# Side-chain edits in a minibinder for a Thioalkalivibrio DUF302 protein

The target was a DUF302 domain-containing protein from Thioalkalivibrio.

Target sequence: MSRVKHLKTLLLVPLLLLAWSAQAVASEVQTRGGAFYLYLSPAVEFSEVLERLYTEIEAQSWEVLRVQDIDDGLREHYGIDIQNKVIYACRSKYLAEAIKENPNVTLLVPCRIAIYRVDYAGRAAGAGAEGGKIVIGVANPMHEADLLGIEERETIKIVADELRGMLEGVAEFYR

Starting minibinder sequence: MSYKEYLKSGGSPEAIIEYYKENYKDGSLALHYEDPEKLSESEIILLYVRLRRHYPSADEYFRKH

Predicted complex (target, then binder):
């Protein structure tokens, strides 16, 4: 009786561990340290995550203004082999509303959404790195407004919510 | 169709660049590239997403090229 129950308990534990280890391509979106973060399995292709991120930005009627290939510049000038890009995005309606209320908002635009690879220790990494994660990160404009003493925050809160929503959209795509 | 699926189906980055050069000089995409031959992969993927979002017929064009 007790030996059979012990064996069944042992089998249940391995099954739970396998399910847990196989499950998470994408983390939940984390709000910490003045930023929003999403972590993705390194098994997902970086260019596919980038394409999905563009899609989620544009689906919110934001416009990607440009992408800066920071990694290409570092490779060319210093031989550094990492993956690291910044997307510059805006929603001109929110920009106009927020700047009219307080022109110091100009210091916060355009929004910069970073996508990069880290290794298992959280250090900068390239495509060939073992372990680690793909990270999407963006500064929380509400936190930045706090630091600058900007009190007119109604539009800035909408911007923050929509930035988090873009990351949530990427996470949902990979769920 | 994702960019990866487009490539696997026989599509090319050059076809995306060619479509941009032939069809979007009026600024309707809010993108302007002075030297489209030097676009990075990241920029080509952006162009692909933008073209497909704004021009439904672009998807059929890219499947053929």
């Amino acid at each position: 009786m007790s030996r059979v129950k012990h064996l069944k308990t042992l089998l249940l534990v391995p099954l739970l561990l396998l399910a847990w280890s196989a499950q998470a391509v994408a983390s939940e979106v984390q709000t910490r340290g003045g930023a929003f973060y999403l972590y993705l399995s390194p098994a997902v292709e970086f260019s596919e995550v980038l394409e999905r991120l563009y899609t989620e930005i544009e689906a919110q009627s934001w416009e990607v203004l440009r992408v800066q290939d920071i990694d290409d510049g570092l490779r060319e000038h210093y031989g550094i082999d990492i993956q690291n890009k910044v997307i510059y995005a805006c929603r001109s309606k929110y920009l106009a509303e927020a700047i009219k209320e307080n022109p110091n908002v100009t210091l916060l635009v355009p929004c910069r959404i970073a996508i990069y690879r880290v290794d298992y220790a959280g250090r900068a990494a390239g495509a060939g790195a073992e372990g680690g994660k793909i990270v999407i990160g963006v500064a929380n404009p509400m936190h930045e407004a706090d630091l600058l003493g900007i009190e007119e925050r109604e539009t800035i809160k909408i911007v923050a919510d929509e930035l988090r929503g873009m990351l949530e959209g990427v996470a949902e795509f990979y769920r | 169709m994702s960019y990866k699926e487009y490539l696997k189906s026989g599509g090319s980055p050059e076809a995306i660049i060619e479509y941009y050069k032939e069809n979007y000089k009026d600024g309707s995409l809010a993108l302007h590239y002075e030297d489209p031959e030097k676009l990075s992969e990241s920029e080509i993927i952006l162009l692909y997403v933008r073209l497909r979002r704004h021009y439904p017929s672009a998807d059929e064009y890219f499947r053929k090229h």

All structures and outcomes below were predicted by computation, and none was tested in the laboratory.

## 1. K4S

K4S, in the binder's first helix, was predicted to be harmless, ranking about level with the starting design. The lysine had formed a salt bridge with target E48, and serine kept in touch with the same glutamate through a hydrogen bond. A positive charge therefore seemed dispensable here. The starting design remained the template, the best design so far and the basis for the next variant.

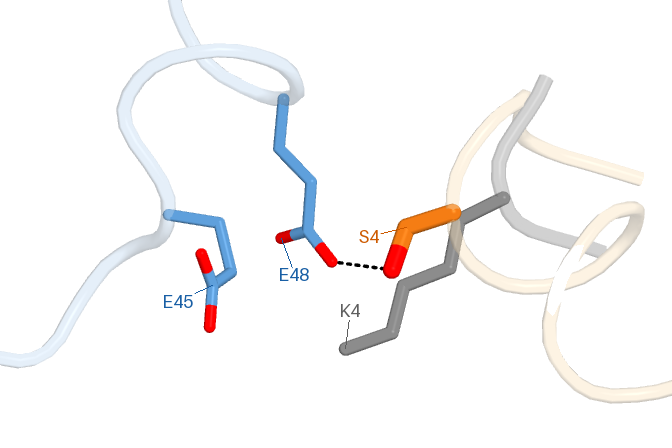
K4S, with the old side chain in gray, the new one in orange and target E45 and E48 in blue. These views use one predicted model apiece and draw its polar contacts as dashes; the text follows the consensus of the predictions, so the two can differ.

## 2. Y19F and S40R

Together, Y19F and S40R ranked better and were carried forward. Binder position 19, in the second helix, had no lasting contact with the target in either form. In the loop before the third helix, binder S40 had hydrogen-bonded to target D69; arginine made a salt bridge there and also reached the backbone of target V67.

Elsewhere, binder K4 lost its salt bridge to target E48, and binder S42 lost its packing against target V67 and its hydrogen bond to target K85. The new charge pair may have outweighed these losses, but neither edit was tested alone.

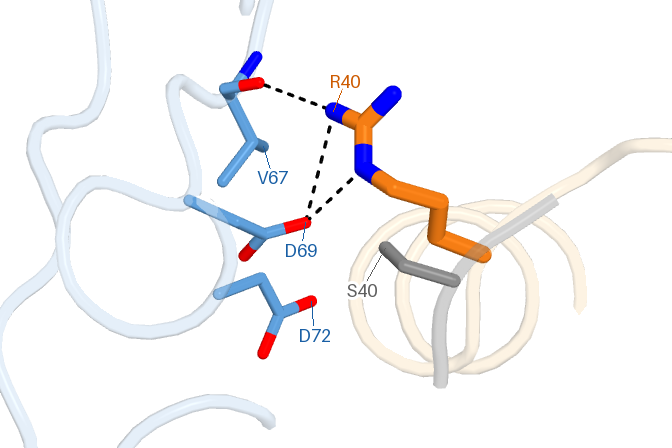
S40R beside target V67, D69 and D72.

## 3. K4S and R50I

Combining K4S with R50I made the design more likely to bind, by the model, and both edits entered the template. Binder K4, by now paired with target E45, gave way to a serine that only grazed target E51. In the third helix, R50I gave up a salt bridge to target E58 and a hydrogen bond to the backbone of target V64, while still resting against E58.

Binder L31 also came to lie against target L65, and binder H54 gained a hydrogen bond to target E58. The shorter isoleucine may have let these residues settle onto the target. The earlier neutral result for K4S pointed to R50I as the useful edit, though that test used a different template.

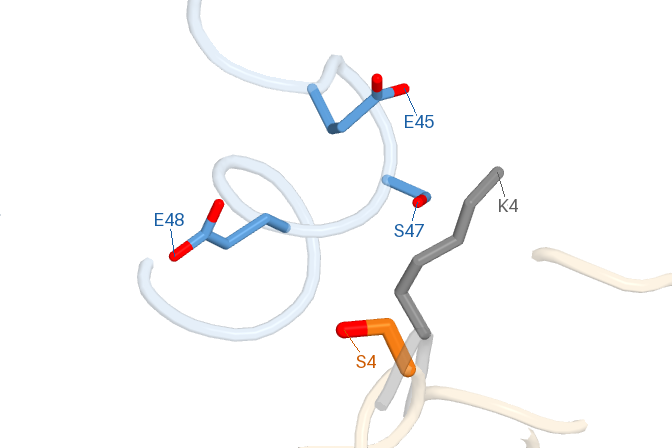
K4S with target E45, S47 and E48.

## 4. L31V

The loop edit L31V was predicted to be helpful and was kept. Leucine had touched target V64 and L65, both in a strand, whereas valine touched only L65. At the same time, binder R53 gained a salt bridge to target E58. The smaller hydrophobic side chain plausibly fitted the strand better and allowed a more favorable seating of the third helix.

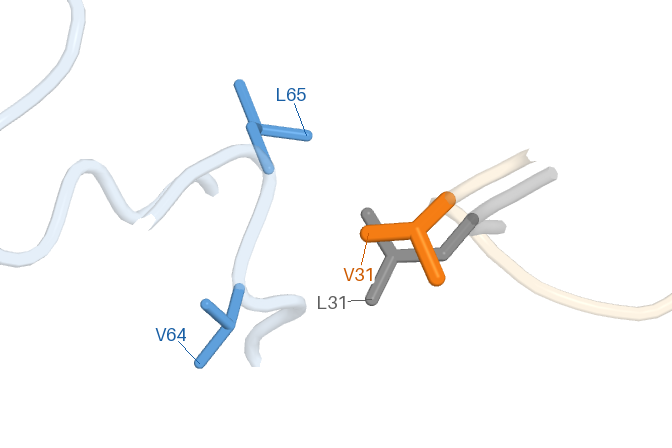
L31V next to target V64 and L65.

## 5. I45W and Y48T

The variant with I45W and Y48T, both in the third helix, ranked far worse and was dropped. In the template, binder I45 lay against target E51 and Y54, while binder Y48 only brushed E51. The variant could not be placed reliably on the target, so its contacts were unknown. Tryptophan may have been too bulky for the site, although losing the tyrosine could also have disturbed the binder's own packing.

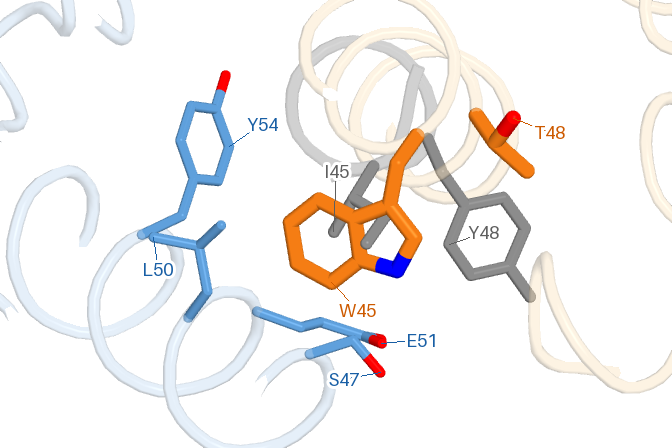
I45W and Y48T with target S47, L50, E51 and Y54.

## 6. A30K and R40L

A30K and R40L were predicted to be harmful as a pair, and the template stood. At binder loop position 30, lysine kept alanine's contact with target E63 and added a salt bridge. Leucine at binder position 40 still touched target D69 but could not pair with its charge. Placing a nonpolar group against that carboxylate may have cost more than the new salt bridge returned.

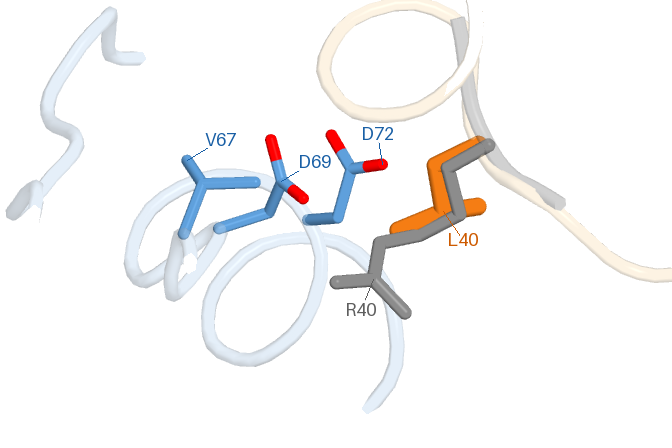
R40L near target V67, D69 and D72.

## 7. E34D and R40S

With E34D and R40S, the design ranked about the same, and neither edit was adopted. Binder loop position 34 made no persistent target contact before or after. Serine at binder position 40 replaced the salt bridge to target D69 with a hydrogen bond. Binder S42 regained its hydrogen bond to target K85, while binder E43 came near the like charge of D69.

Arginine was thus apparently not essential. Taken with the leucine variant, this suggested that target D69 was suited by a polar partner, charged or not.

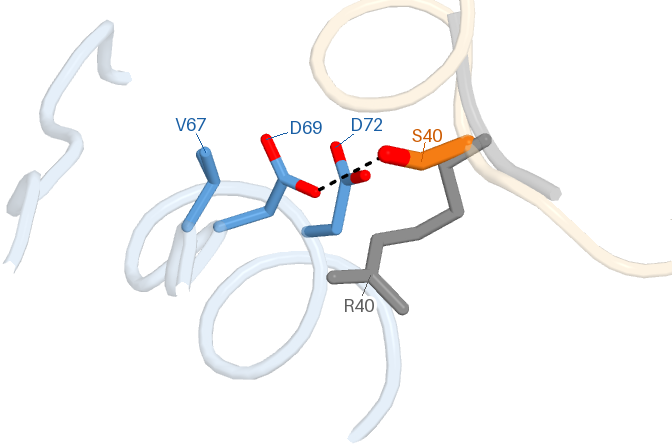
R40S alongside target V67, D69 and D72.

## 8. V49L

By the model, the single edit V49L left the design far less likely to bind, so valine stayed. In the third helix, binder V49 had rested on target Y54, and leucine reached target E51 as well. Contacts appeared elsewhere, including a salt bridge from binder R40 to target E76, but binder V31 left target L65, and binder I50 and H54 lost their packing and hydrogen bond, respectively, with target E58. One extra carbon in a close-fitting spot seemed enough to shift the whole binder.

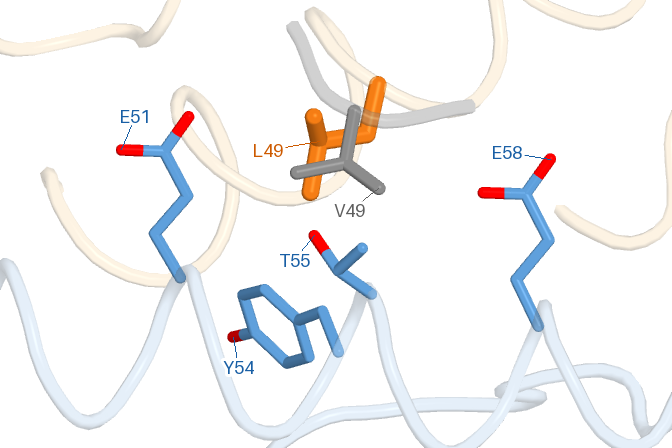
V49L among target E51, Y54, T55 and E58.

## 9. V49E and I50K

Introducing charges through V49E and I50K was predicted to be very harmful, and the variant was discarded. The glutamate lay against target Y54 and T55 and hydrogen-bonded to T55. The lysine exchanged isoleucine's simple packing for salt bridges to target E58 and E63 and a hydrogen bond to the backbone of target V64.

However, binder V31 lost target L65, and binder R53 lost its salt bridge and backbone hydrogen bond to target E58. The new polar contacts probably could not repay those losses and the cost of stripping water from charged groups.

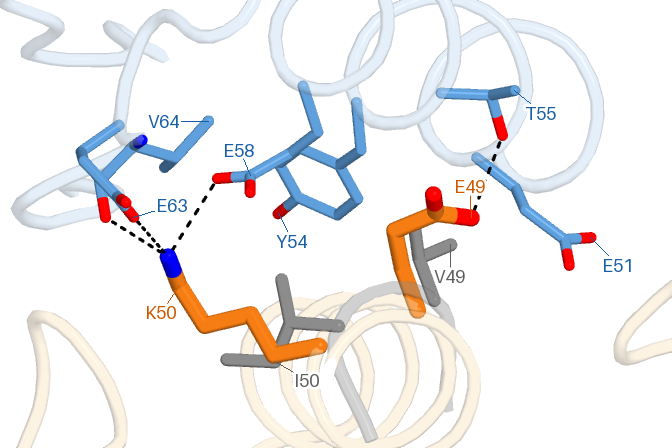
V49E and I50K with target E51, Y54, T55, E58, E63 and V64.

## 10. S2T and V31L

S2T with V31L ranked worse and was not retained. Binder position 2 only skimmed target E51 as either serine or threonine. Leucine at binder position 31 again touched target V64 in addition to L65. The result agreed with the isolated L31V edit: broader contact with this strand did not appear to mean a better fit.

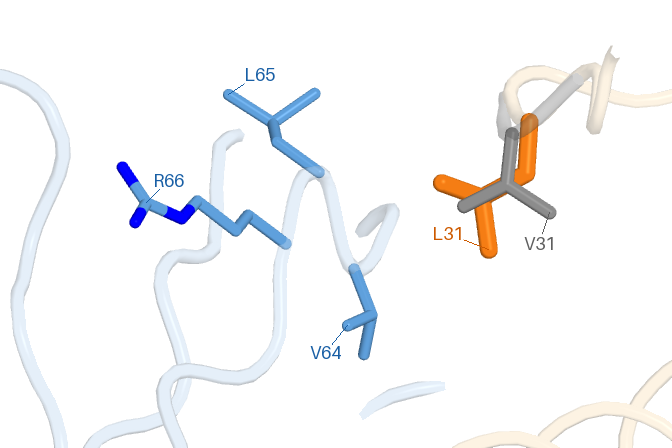
V31L against target V64, L65 and R66.

## 11. S4P and A30Q

The model judged a variant bearing S4P and A30Q less likely to bind, leaving the template unchanged. Proline replaced serine's hydrogen bond to target E48 with packing against target E45 and E48. Binder S2 took up a hydrogen bond to E48, but binder E5 drew close to that like charge.

Glutamine stayed on target E63 and added a hydrogen bond to target E58, which lost its packing with binder I50 and its salt bridge with binder R53. Binder V31 also left target L65. Competition for E58 was one possible cause, and a rearranged start to the first helix another.

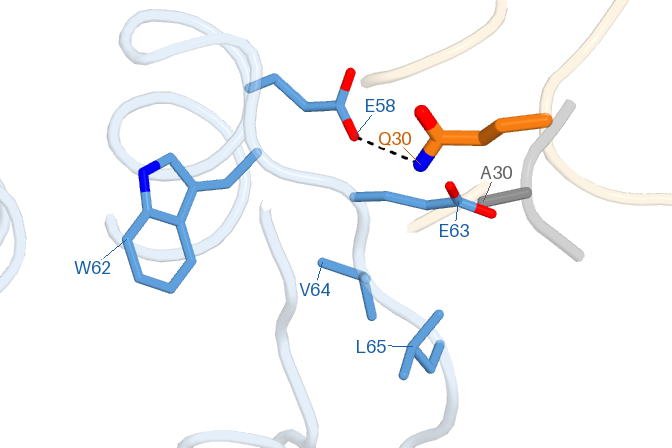
A30Q with target E58, W62, E63, V64 and L65.

## 12. Y3K and V49T

Y3K and V49T together ranked far worse and were set aside. Binder Y3 had hydrogen-bonded through its backbone to target E51, whereas the lysine made only faint contact with target E48. Threonine at binder position 49 touched target T55 as well as Y54, and binder R53 lost its salt bridge to target E58. Threonine is close to valine in shape, so its hydroxyl may have been unwelcome here, though Y3K could also have been responsible.

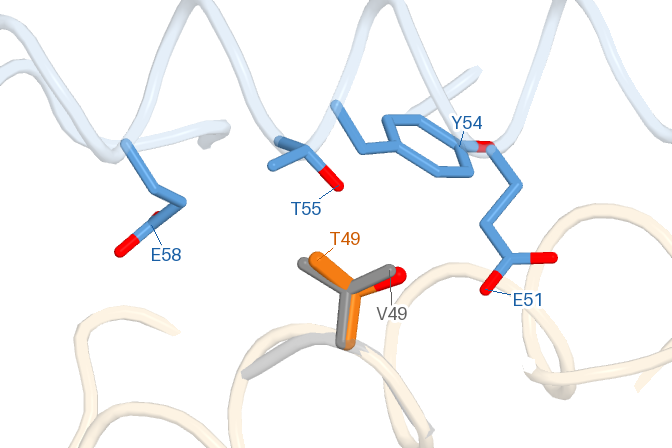
V49T facing target E51, Y54, T55 and E58.

## 13. L46M and R53I

The third-helix edits L46M and R53I were predicted to be strongly harmful, and neither was kept. Binder L46 had spanned target Y54 and V64, linking a helix and a strand; methionine lay on target E51 and Y54 instead. Isoleucine at binder position 53 touched target V64 and gave up all of arginine's contacts with target E58, from which binder I50 also withdrew. The changed partners suggested that the helix had slipped across the surface.

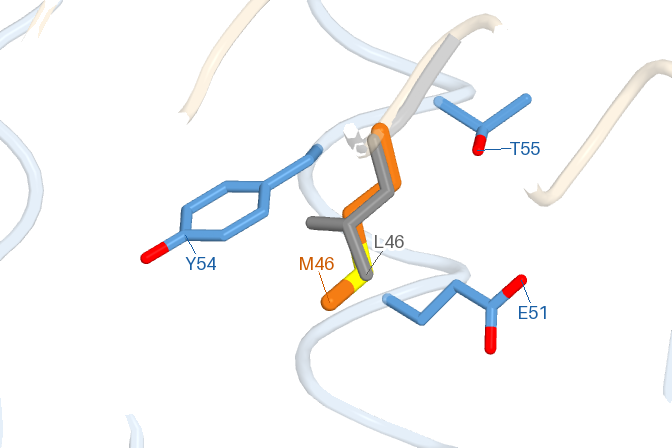
L46M with target E51, Y54 and T55, the old binder laid onto the new pose.

## 14. Y3F and L46V

After Y3F and L46V, the design was far less likely to bind, by the model, and the template was retained. Binder F3 preserved the backbone hydrogen bond to target E51, and binder V46 still met target Y54 and V64. The contacts therefore did not explain the result. Valine's shorter reach and weaker preference for helices might have mattered, as might the missing tyrosine hydroxyl.

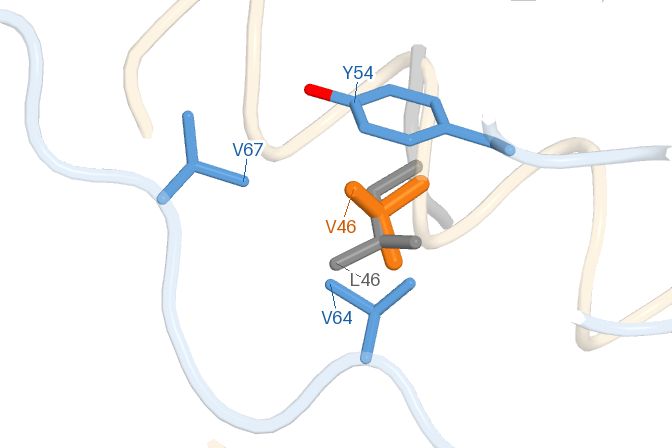
L46V beside target Y54, V64 and V67.

## 15. S42I and R53A

Pairing S42I with R53A gave a variant that ranked far worse and went no further. Binder S42, early in the third helix, had made a backbone hydrogen bond to target Y54, hydrogen-bonded to target D69 and nestled against target K85. No dependable binding arrangement emerged for the variant. Isoleucine lacked serine's hydroxyl and alanine could not replace arginine's salt bridge to target E58, so the helix may have lost its hold at both ends.

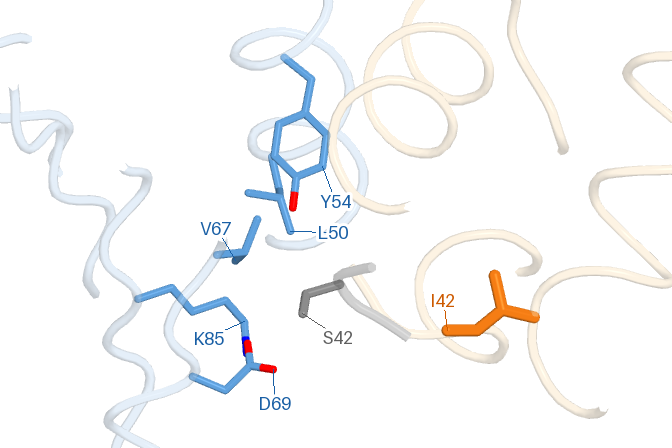
S42I with target L50, Y54, V67, D69 and K85, the variant laid onto the template's pose.

## 16. S42F

On its own, S42F was predicted to be severely harmful, and serine remained. Again the binder's position on the target was too uncertain to assign contacts, which showed that an edit here could suffice to upset the modelled complex. Both replacements for serine were larger and nonpolar, suggesting that the space among target Y54, D69 and K85 suited a small polar residue.

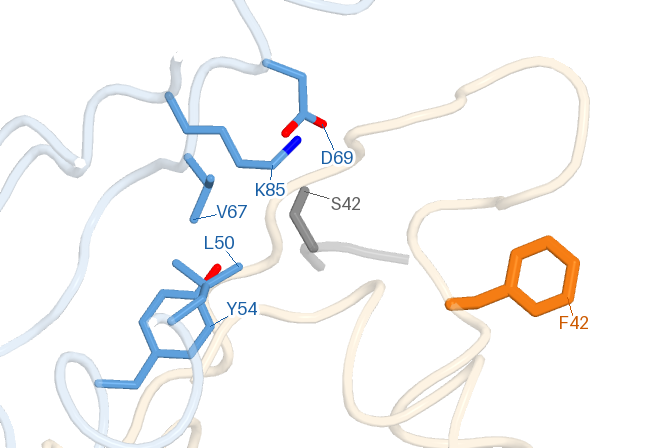
S42F with target L50, Y54, V67, D69 and K85, the variant superimposed on the template's pose.

## 17. M1Y and S4Y

The variant carrying M1Y and S4Y ranked worse than the template and did not replace it. Binder position 1 hardly reached target E51 in either form. Tyrosine at binder position 4 leaned on target E48 without serine's hydrogen bond, while binder S42 gained contact with target V67. The lost hydrogen bond or the added bulk may have been the cost, but the edits were not separated.

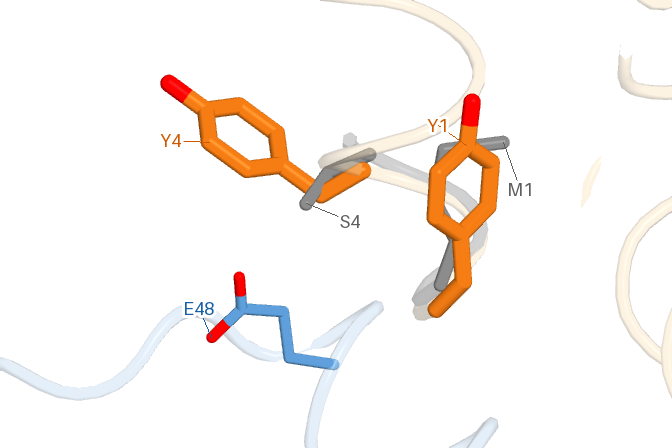
S4Y and M1Y with target E48.

## 18. S4N and R53Y

S4N and R53Y made binding less likely, by the model, and were not carried forward. Asparagine kept the hydrogen bond to target E48 and added one to target S47. Tyrosine lay across target E58 and A59 but lacked arginine's salt bridge and its hydrogen bond to the E58 backbone. That loss seemed the likelier cause, although binder position 53 was never edited alone.

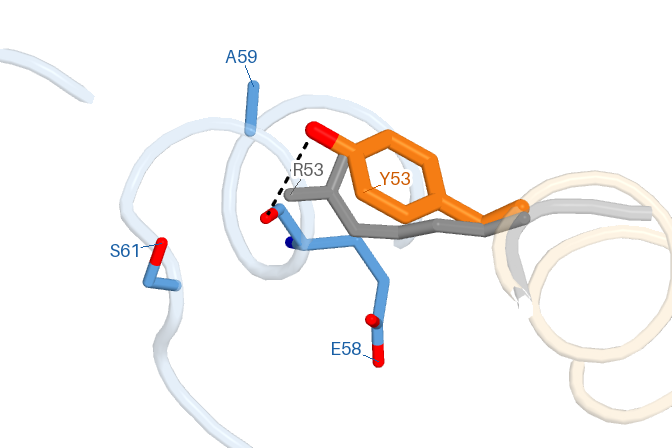
R53Y near target E58, A59 and S61.

## The final design and what the target favored

The best design overall was variant 4, which carried K4S, Y19F, L31V, S40R and R50I and ranked far better than the start, with a confidently predicted interface.

Final sequence: MSYSEYLKSGGSPEAIIEFYKENYKDGSLAVHYEDPEKLRESEIILLYVILRRHYPSADEYFRKH

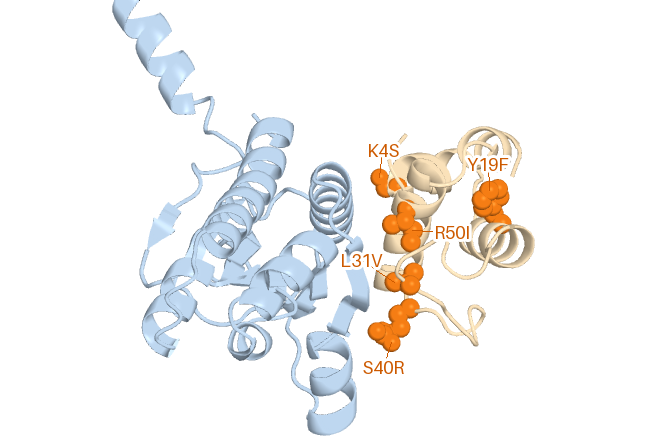
The final complex, with the target in pale blue, the binder in pale orange and side chains that differ from the start as orange spheres.

The predictions favored a binder helix presenting closely fitted aliphatic side chains, I45, L46 and V49, to target Y54, with a small polar S42 beside target D69 and K85. Every variant that altered one of these binder positions ranked far worse, though only positions 42 and 49 were tested singly.

Around that core, the favored design met target E58 with binder I50, R53 and H54, combining packing, charge pairing and hydrogen bonding. A compact valine at binder position 31 suited target L65. On weaker evidence, the predictions favored a polar residue at binder position 40 for target D69, alanine at binder position 30, and serine or lysine at binder position 4.

They disfavored added bulk at binder positions 42 and 49, and variants that made position 49 polar or removed R53. Although this surface was rich in acidic residues, extra salt bridges did not ensure a better ranking, and preserving the fit around target Y54 and E58 appeared to matter more.